Scientist: The target has a helix tyrosine that several side chains of the starting nanobody gather around. It belongs to a Fido domain-containing protein from Burkholderiales, and both chains are numbered sequentially.

The target sequence is: MNLFCVEPDALLLLHEESLGEQGANSGPCDDALLEAALSHPLHLAVARPVDIADVAAAYACGILRYRPFAVGNERVALLAMGLFLYLNDWRLEAPPQEAADVIWQTSAAILDEPGLANWVRSYL

The starting nanobody is: QVQLVESGGGLVQPGGSLRLSCAASGSSFIPLYMGWYRQAPGKQRELVAHISLRGKTTYADSVKGRFTISRDNAKNTVYLQMNSLKPEDTAVYYCNERAVRLDSENAHGFAAYDSWGQGTQVTVSS

Predicted starting complex, target first:
Amino acid sequence: MNLFCVEPDALLLLHEESLGEQGANSGPCDDALLEAALSHPLHLAVARPVDIADVAAAYACGILRYRPFAVGNERVALLAMGLFLYLNDWRLEAPPQEAADVIWQTSAAILDEPGLANWVRSYL
Amino acid sequence: QVQLVESGGGLVQPGGSLRLSCAASGSSFIPLYMGWYRQAPGKQRELVAHISLRGKTTYADSVKGRFTISRDNAKNTVYLQMNSLKPEDTAVYYCNERAVRLDSENAHGFAAYDSWGQGTQVTVSS
Repeated sequence: MNLFCVEPDALLLLHEESLGEQGANSGPCDDALLEAALSHPLHLAVARPVDIADVAAAYACGILRYRPFAVGNERVALLAMGLFLYLNDWRLEAPPQEAADVIWQTSAAILDEPGLANWVRSYL
Repeated sequence: QVQLVESGGGLVQPGGSLRLSCAASGSSFIPLYMGWYRQAPGKQRELVAHISLRGKTTYADSVKGRFTISRDNAKNTVYLQMNSLKPEDTAVYYCNERAVRLDSENAHGFAAYDSWGQGTQVTVSS
């Protein structure tokens, strides 16, 4: 079974939408860092056996590690994680505030990537 | 809501060609994937081909090498060029779009929309 991947174009368009029309003019994206961030889940899947929750968490953590956007990396991390799940026919049925909180905890290094994966798994 | 309109189906002899088109109209969602599915009588709907926003293509094994999917983002249109048609290709062909928009009421921050066309009949018969 082929897994659908999250493309940078989708994240760029959603990020621009979240900032309105001025976002395209005020906050540059580092394309090399975005590509590096989106490569993290692919490298993880090649390195060892992973489930859908592991890859979803890797998407978020790739964005939080490389921080390709001037602002809003936490929001993009959540979007990337959710898009991956949606594209592969899974639904993240968590309360929105709880999802925001775990992304913040991950961004602050309070929760590690395996911990985020376990949180995702608990809501699948 | 996006409205998908297919065209280009019809009756063709084995070995012939058809080109299907599907134009999307309506709200401005972000179309992550567009594609073609088909359903023969008594069978489940199956993927034929899909194409991502960036142009990455995927084909069912049964059509690989014979069918080509493409998209024109400026026209919001996806195409399926169908060559070397076989009787086994006889089906109703459906256009599909998987799209998203921002929505803060969802945990992941977006709402998702799977849209389907009405279908166009393709019949391959001598």

Colleague: That is the target's Tyr86, which sits beside Leu87 and meets CDR1 and CDR3. CDR2 faces the target's Phe4, Glu7 and Asp9. Every structure and binding effect here is inferred by computation, and none is measured. Each variant is compared with the parent, the best design up to that point.

Scientist: Would Ala107Glu in CDR3 be a gain or a loss for binding?

Colleague: A large predicted loss. Ala107 rests against the target's Ala94, and with glutamate the complex cannot be placed reliably. A longer, charged side chain probably fits poorly against that nonpolar spot.

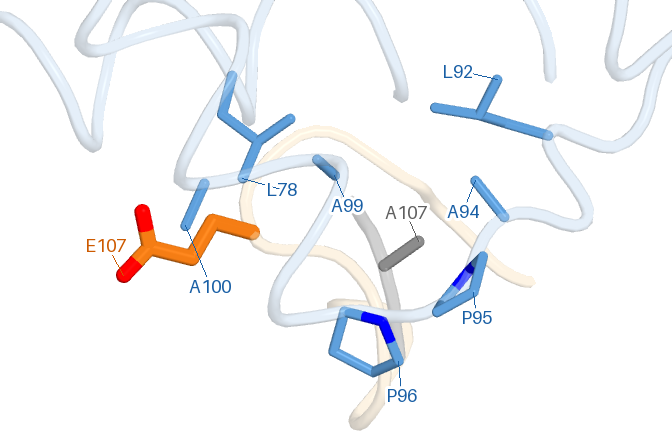
Ala107Glu overlaid on the parent's pose, with the old side chain gray, the new one orange, and target residues including Leu92, Ala94 and Pro96 blue. Here and below, any dashes link polar atoms that lie close in one sampled model; some don't hold up in repeat predictions, and the text doesn't count them.

Scientist: Give me a call on Arg54Phe in CDR2: keep, cut, or indifferent?

Colleague: Cut; predicted binding worsens sharply. Arg54 forms a salt bridge with the target's Asp9, lies against Pro8 and makes a backbone hydrogen bond to Glu7. The variant has no dependable pose, plausibly because phenylalanine cannot pair with the acidic patch.

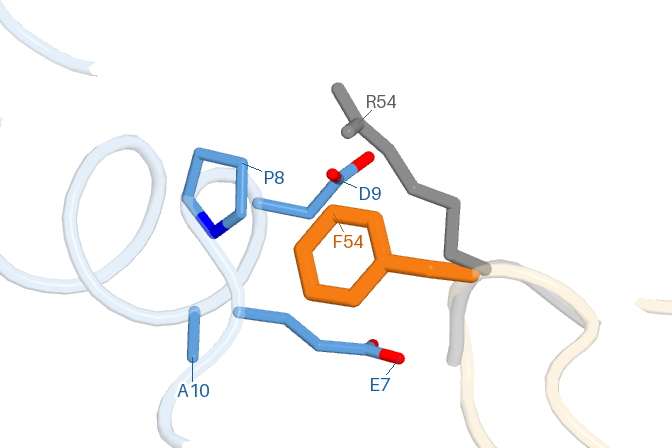
Arg54Phe overlaid on the parent's pose, near the target's Glu7, Pro8 and Asp9.

Scientist: Does Leu102Tyr in CDR3 make a stronger or weaker binder?

Colleague: Stronger, by prediction, so it becomes the parent. Leucine touches the target's Leu14, Glu17, Ser18 and Leu79. Tyrosine gives up the leucines but adds a backbone hydrogen bond to Glu17, and both packs against and hydrogen-bonds to Arg75. A ring with a polar tip seems to suit this polar edge. The binder's Ile30 also reaches Glu17, while Ala107 leaves Ala94.

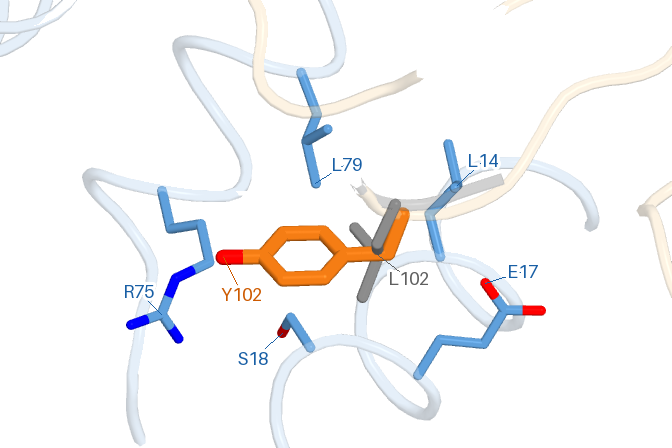
Leu102Tyr among the target's Glu17, Ser18, Arg75 and Leu79.

Scientist: What is the expected outcome of Ser52Asp in CDR2?

Colleague: Probably much weaker binding. Ser52 hydrogen-bonds to the target's Glu7, whereas aspartate hardly reaches it. The binder's Arg54 also loses its backbone bond to Glu7, and Leu32 and Leu53 come away from the target's Ala10 and Asp9. Swapping a hydrogen-bond donor for a negative charge likely repels the glutamate.

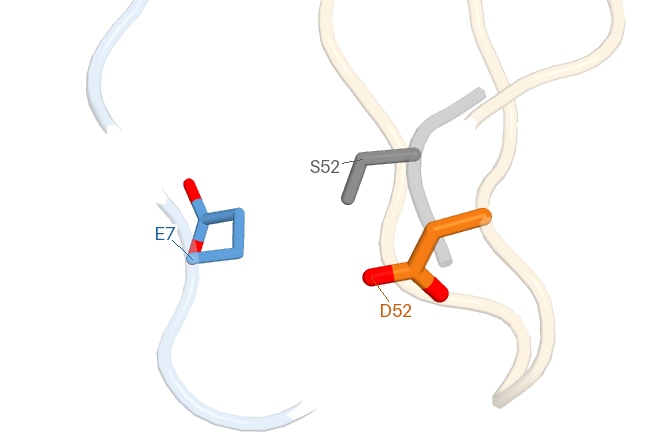
Ser52Asp beside the target's Glu7.

Scientist: Does the Leu53Phe variant, next door, bind less well than the parent?

Colleague: No, about as well in the prediction, and the parent stays. Phenylalanine keeps leucine's contact with the target's Asp9 and adds a backbone hydrogen bond to Glu7. That may be offset by the binder's Leu32 and Arg98 losing their packing against Ala10 and Leu87, respectively.

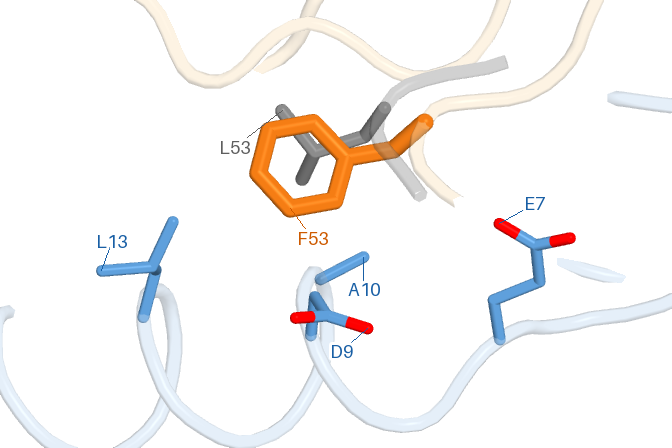
Leu53Phe near the target's Glu7, Asp9, Ala10 and Leu13.

Scientist: Is Tyr113Leu in CDR3 a gain or a loss?

Colleague: Neither one is predicted. Both side chains only graze the target's Tyr86, so there seems little to win or lose. The parent keeps Tyr113.

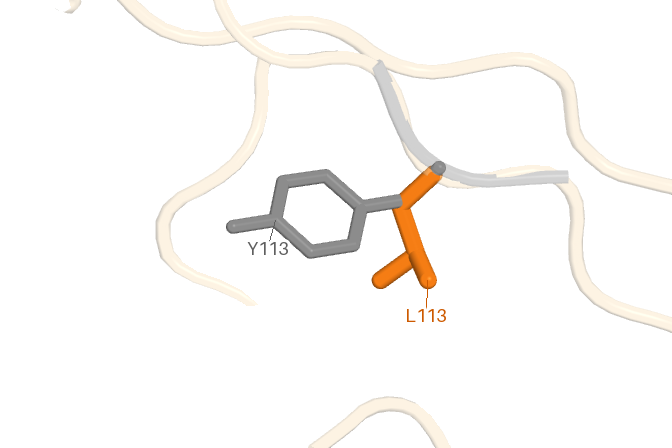
Tyr113Leu, with no target residue close enough to be drawn.

Scientist: Keep, cut, or indifferent on Leu53Tyr?

Colleague: Indifferent; modelled binding is flat, so it is not carried forward. Like phenylalanine, tyrosine stays against the target's Asp9 and gains the backbone bond to Glu7. The binder's Tyr33 adds a hydrogen bond to the backbone of Cys5, but Leu32 and Tyr102 lose packing against the target's Ala10 and Arg75.

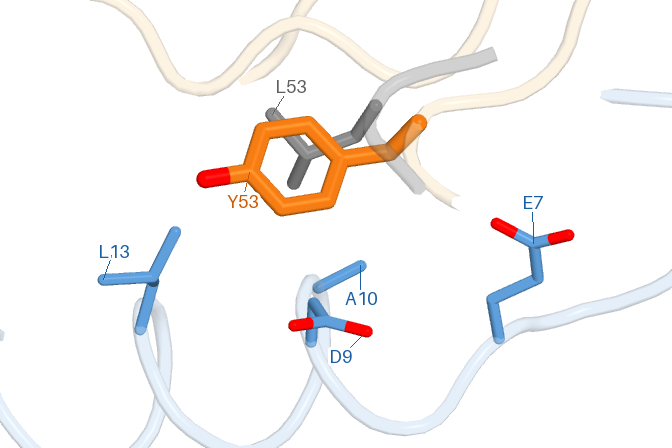
Leu53Tyr near the target's Glu7, Asp9, Ala10 and Leu13.

Scientist: With Phe110Asp in CDR3, would you call the binder stronger or weaker?

Colleague: Far weaker, as computed. Phe110 lies across the target's Leu79, Gly82, Leu83 and Tyr86, where glycine's lack of a side chain leaves room for a ring. With aspartate, no convincing complex emerges. It would presumably remove hydrophobic contact and put a charge against a greasy helix face.

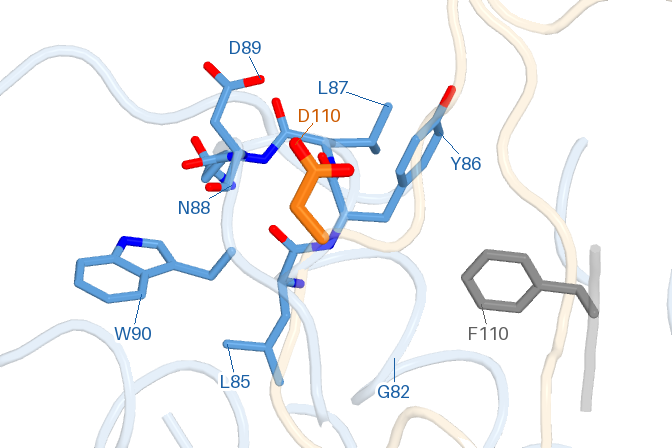
Phe110Asp overlaid on the parent's pose, with the target's Gly82, Leu85, Tyr86 and Leu87.

Scientist: What do you expect from Ala107Pro + Phe110Gly?

Colleague: Probably greatly diminished binding. In this parent Ala107 touches the target's Pro96 and Phe110 covers the helix around Gly82, but the variant finds no reliable arrangement. Losing the ring is a likely cause, though proline could also distort CDR3, and the two effects cannot be separated.

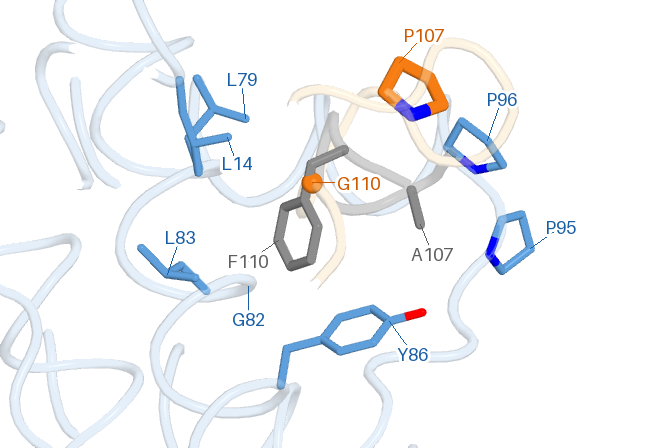
Ala107Pro + Phe110Gly with the target's Gly82, Leu83, Tyr86 and Pro96.

Scientist: Does Gly109Tyr, in the same loop, bind less well than the parent?

Colleague: No, it is predicted to bind about equally. Glycine scarcely meets the target's Leu79, while tyrosine lies against Arg75, Leu78 and Leu79, and the binder's Ile30 loses Glu17. The added contact brings no clear benefit, so Gly109 stays.

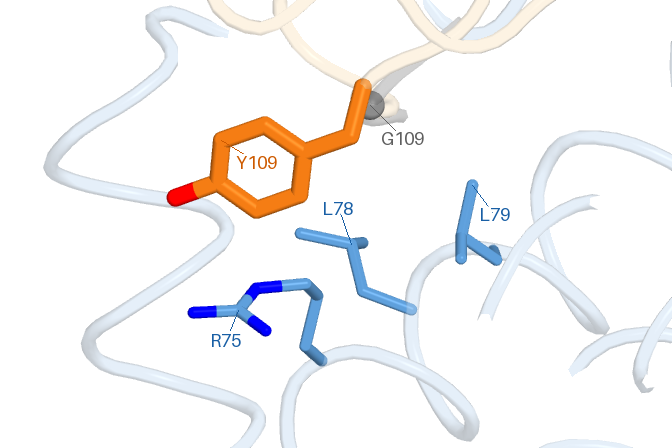
Gly109Tyr beside the target's Arg75, Leu78 and Leu79.

Scientist: Would Ile30Phe + Tyr102Gln, in CDR1 and CDR3, be a gain or a loss?

Colleague: A heavy loss in the prediction. Ile30 sits against the target's Leu13, Leu14 and Glu17, and Tyr102 spans Glu17, Ser18 and Arg75. The variant's placement is too uncertain to read new contacts. Phenylalanine might crowd the helix, or glutamine might lack the ring's packing surface, but neither edit is isolated.

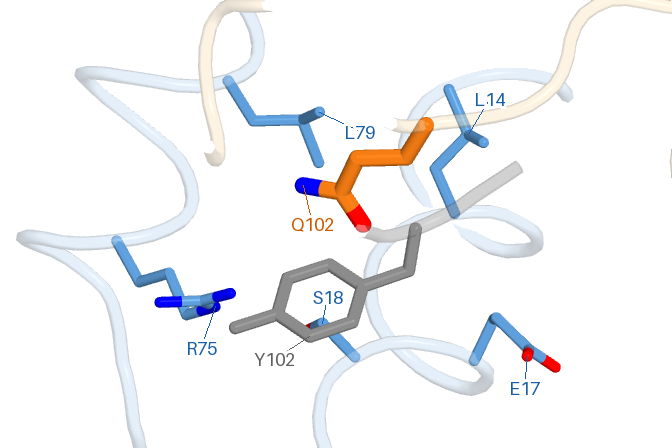
The Tyr102Gln edit with the target's Leu14, Glu17, Ser18 and Arg75.

Scientist: What is your call on Leu53Pro?

Colleague: Indifferent; computed binding hardly moves, and the parent stands. Proline gives up the target's Asp9 and only brushes Glu7. The binder's Ile30 replaces Leu32 against Ala10, Thr58 gains the target's Phe4, and Arg98 loses its contacts with Leu87. With rings and proline all tolerated, position 53 appears permissive.

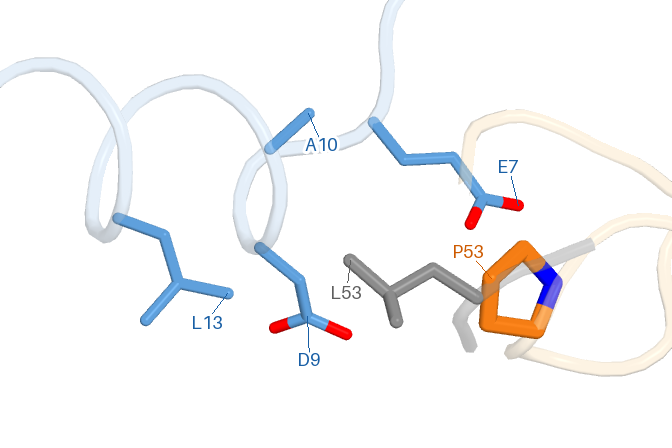
Leu53Pro near the target's Glu7, Asp9, Ala10 and Leu13.

Scientist: Is the binder stronger or weaker with Arg98Tyr in CDR3?

Colleague: Weaker, according to the prediction. Arg98 hydrogen-bonds to the backbone of the target's Tyr86 and Leu87 and forms a salt bridge with Asp89. Tyrosine packs against Tyr86 and Leu87 but loses those polar links, which suggests this helix end prefers a positively charged donor. The binder's Ile30, Leu32 and Val100 also shed contacts.

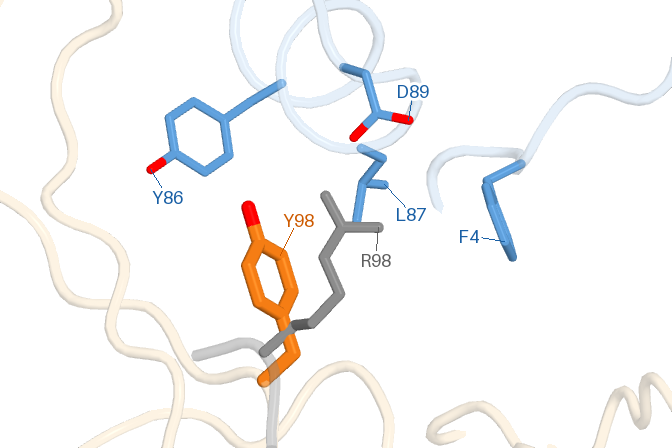
Arg98Tyr with the target's Phe4, Tyr86, Leu87 and Asp89.

Scientist: What outcome do you expect for Val100Phe in CDR3?

Colleague: Probably unchanged binding, so valine remains. Valine touches the target's Leu14, Leu83 and Tyr86, and phenylalanine keeps the latter two. The binder's Lys56, Tyr102 and Ala107 gain contacts while Leu32, Tyr33 and Leu53 lose some, which looks like an even trade.

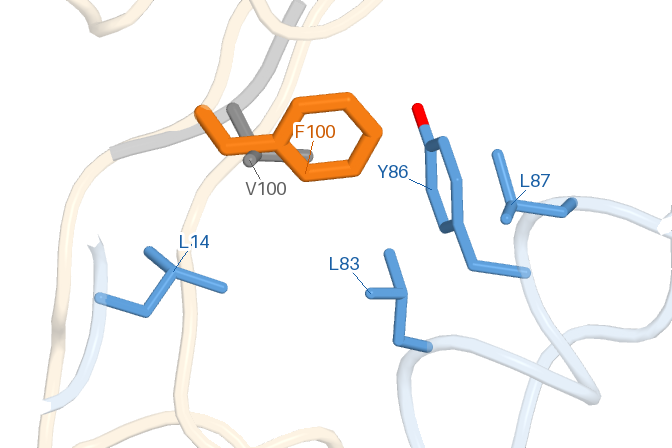
Val100Phe among the target's Leu14, Leu83, Tyr86 and Leu87.

Scientist: Does His108Phe in CDR3 bind less well than the parent?

Colleague: No, it is predicted to bind better, and it becomes the parent. Histidine only skims the target here, whereas phenylalanine settles against Leu78, Met81, Gly82, Leu92 and Trp119. That hydrophobic pocket likely prefers a nonpolar ring to a polar one. The binder's Asp114 also gains packing against Tyr86, while Ile30 loses Glu17.

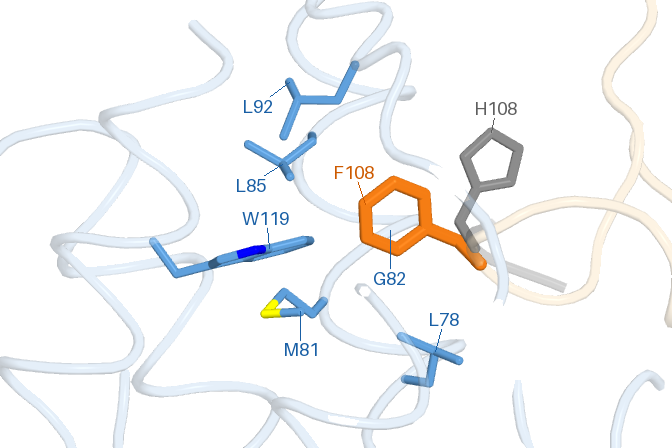
His108Phe among the target's Leu78, Met81, Gly82, Leu92 and Trp119.

Scientist: Gain or loss for Val100Met?

Colleague: A large computed loss. Methionine touches the same target residues as valine: Leu14, Leu83 and Tyr86. The binder's Asp114 loses its hydrogen bond to Tyr86 and Leu53 leaves Asp9, but Tyr113 gains a backbone bond to Tyr86 and Leu32 reaches Leu83. These contacts do not explain the drop, and size alone is unconvincing because phenylalanine is tolerated in the previous parent.

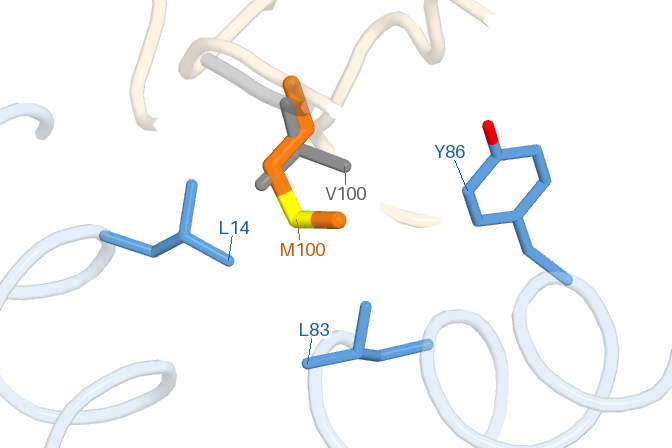
Val100Met with the target's Leu14, Leu83 and Tyr86.

Scientist: Keep, cut, or indifferent on His50Met + Leu53Phe, both in CDR2?

Colleague: Keep; predicted binding improves, making this the parent. Met50 lies against the target's Phe4 as histidine does, and Phe53 retains Asp9. The binder's Thr58 gains Phe4, Ile30 replaces Leu32 against Ala10, and Asp114 loses packing against Tyr86. Flexible, nonpolar methionine may fit the Phe4 ring better. Leu53Phe alone is neutral in an earlier parent, but His50Met never appears alone, so the credit belongs to the pair.

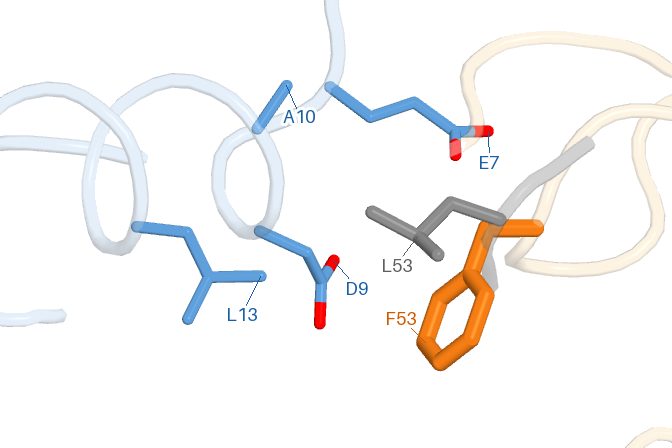
The Leu53Phe edit near the target's Glu7, Asp9, Ala10 and Leu13.

Scientist: Would Tyr33Pro + Tyr102Asp, in CDR1 and CDR3, give a stronger or weaker binder?

Colleague: Much weaker by prediction, with no trustworthy pose. Tyr33 contacts the target's Phe4 and Leu87 and hydrogen-bonds to the Cys5 backbone, while Tyr102 lies along Glu17, Ser18 and Arg75. Proline removes a ring and its hydroxyl, and aspartate may repel Glu17. Either edit, or both, could be responsible.

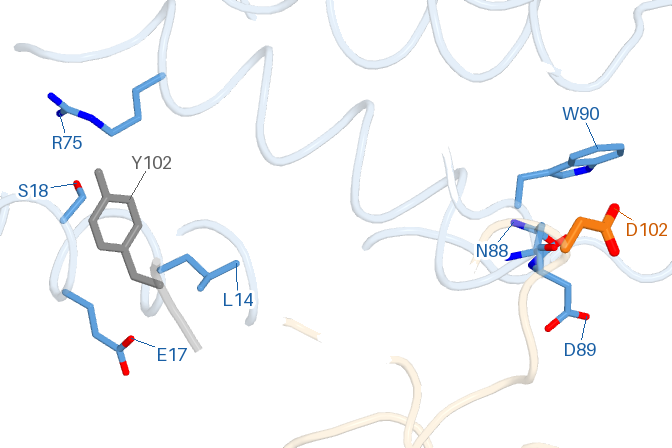
The Tyr102Asp edit overlaid on the parent's pose, with the target's Leu14, Glu17, Ser18 and Arg75.

Scientist: Which design comes out best overall?

Colleague: The one carrying His50Met + Leu53Phe + Leu102Tyr + His108Phe. Its interface is modelled with confidence, and it is predicted to bind far better than the starting nanobody.

Its sequence is: QVQLVESGGGLVQPGGSLRLSCAASGSSFIPLYMGWYRQAPGKQRELVAMISFRGKTTYADSVKGRFTISRDNAKNTVYLQMNSLKPEDTAVYYCNERAVRYDSENAFGFAAYDSWGQGTQVTVSS

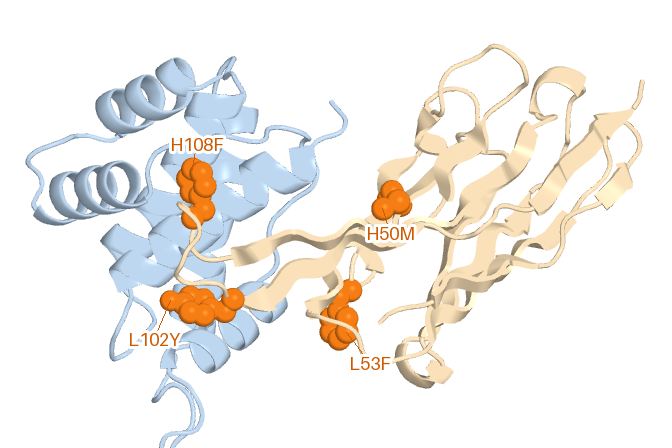
The whole final complex, with the target pale blue, the binder pale orange, and side chains that differ from the start as orange spheres.

Scientist: So what does this target want from a binder?

Colleague: The predictions favor nonpolar rings in CDR3: Phe110 over the target's Gly82, Leu83 and Tyr86, and Phe108 in the pocket by Met81 and Trp119. They favor Tyr102 at the polar edge by Glu17 and Arg75. The target's acids are best met by donors and positive charges, with Ser52 at Glu7, Arg54 at Asp9 and Arg98 at Asp89. Met50, alongside Phe53, suits the stretch from the target's Phe4 to Asp9.

On the binder, positions 53, 109 and 113 tolerate the single edits tried, without gain. The predictions argue against acidic side chains at 52, 107 and 110, aromatic replacements for either Arg54 or Arg98, and methionine at 100. Paired edits that remove Tyr102 also fare badly, so the cautious choice is to retain it along with Ile30 and Tyr33.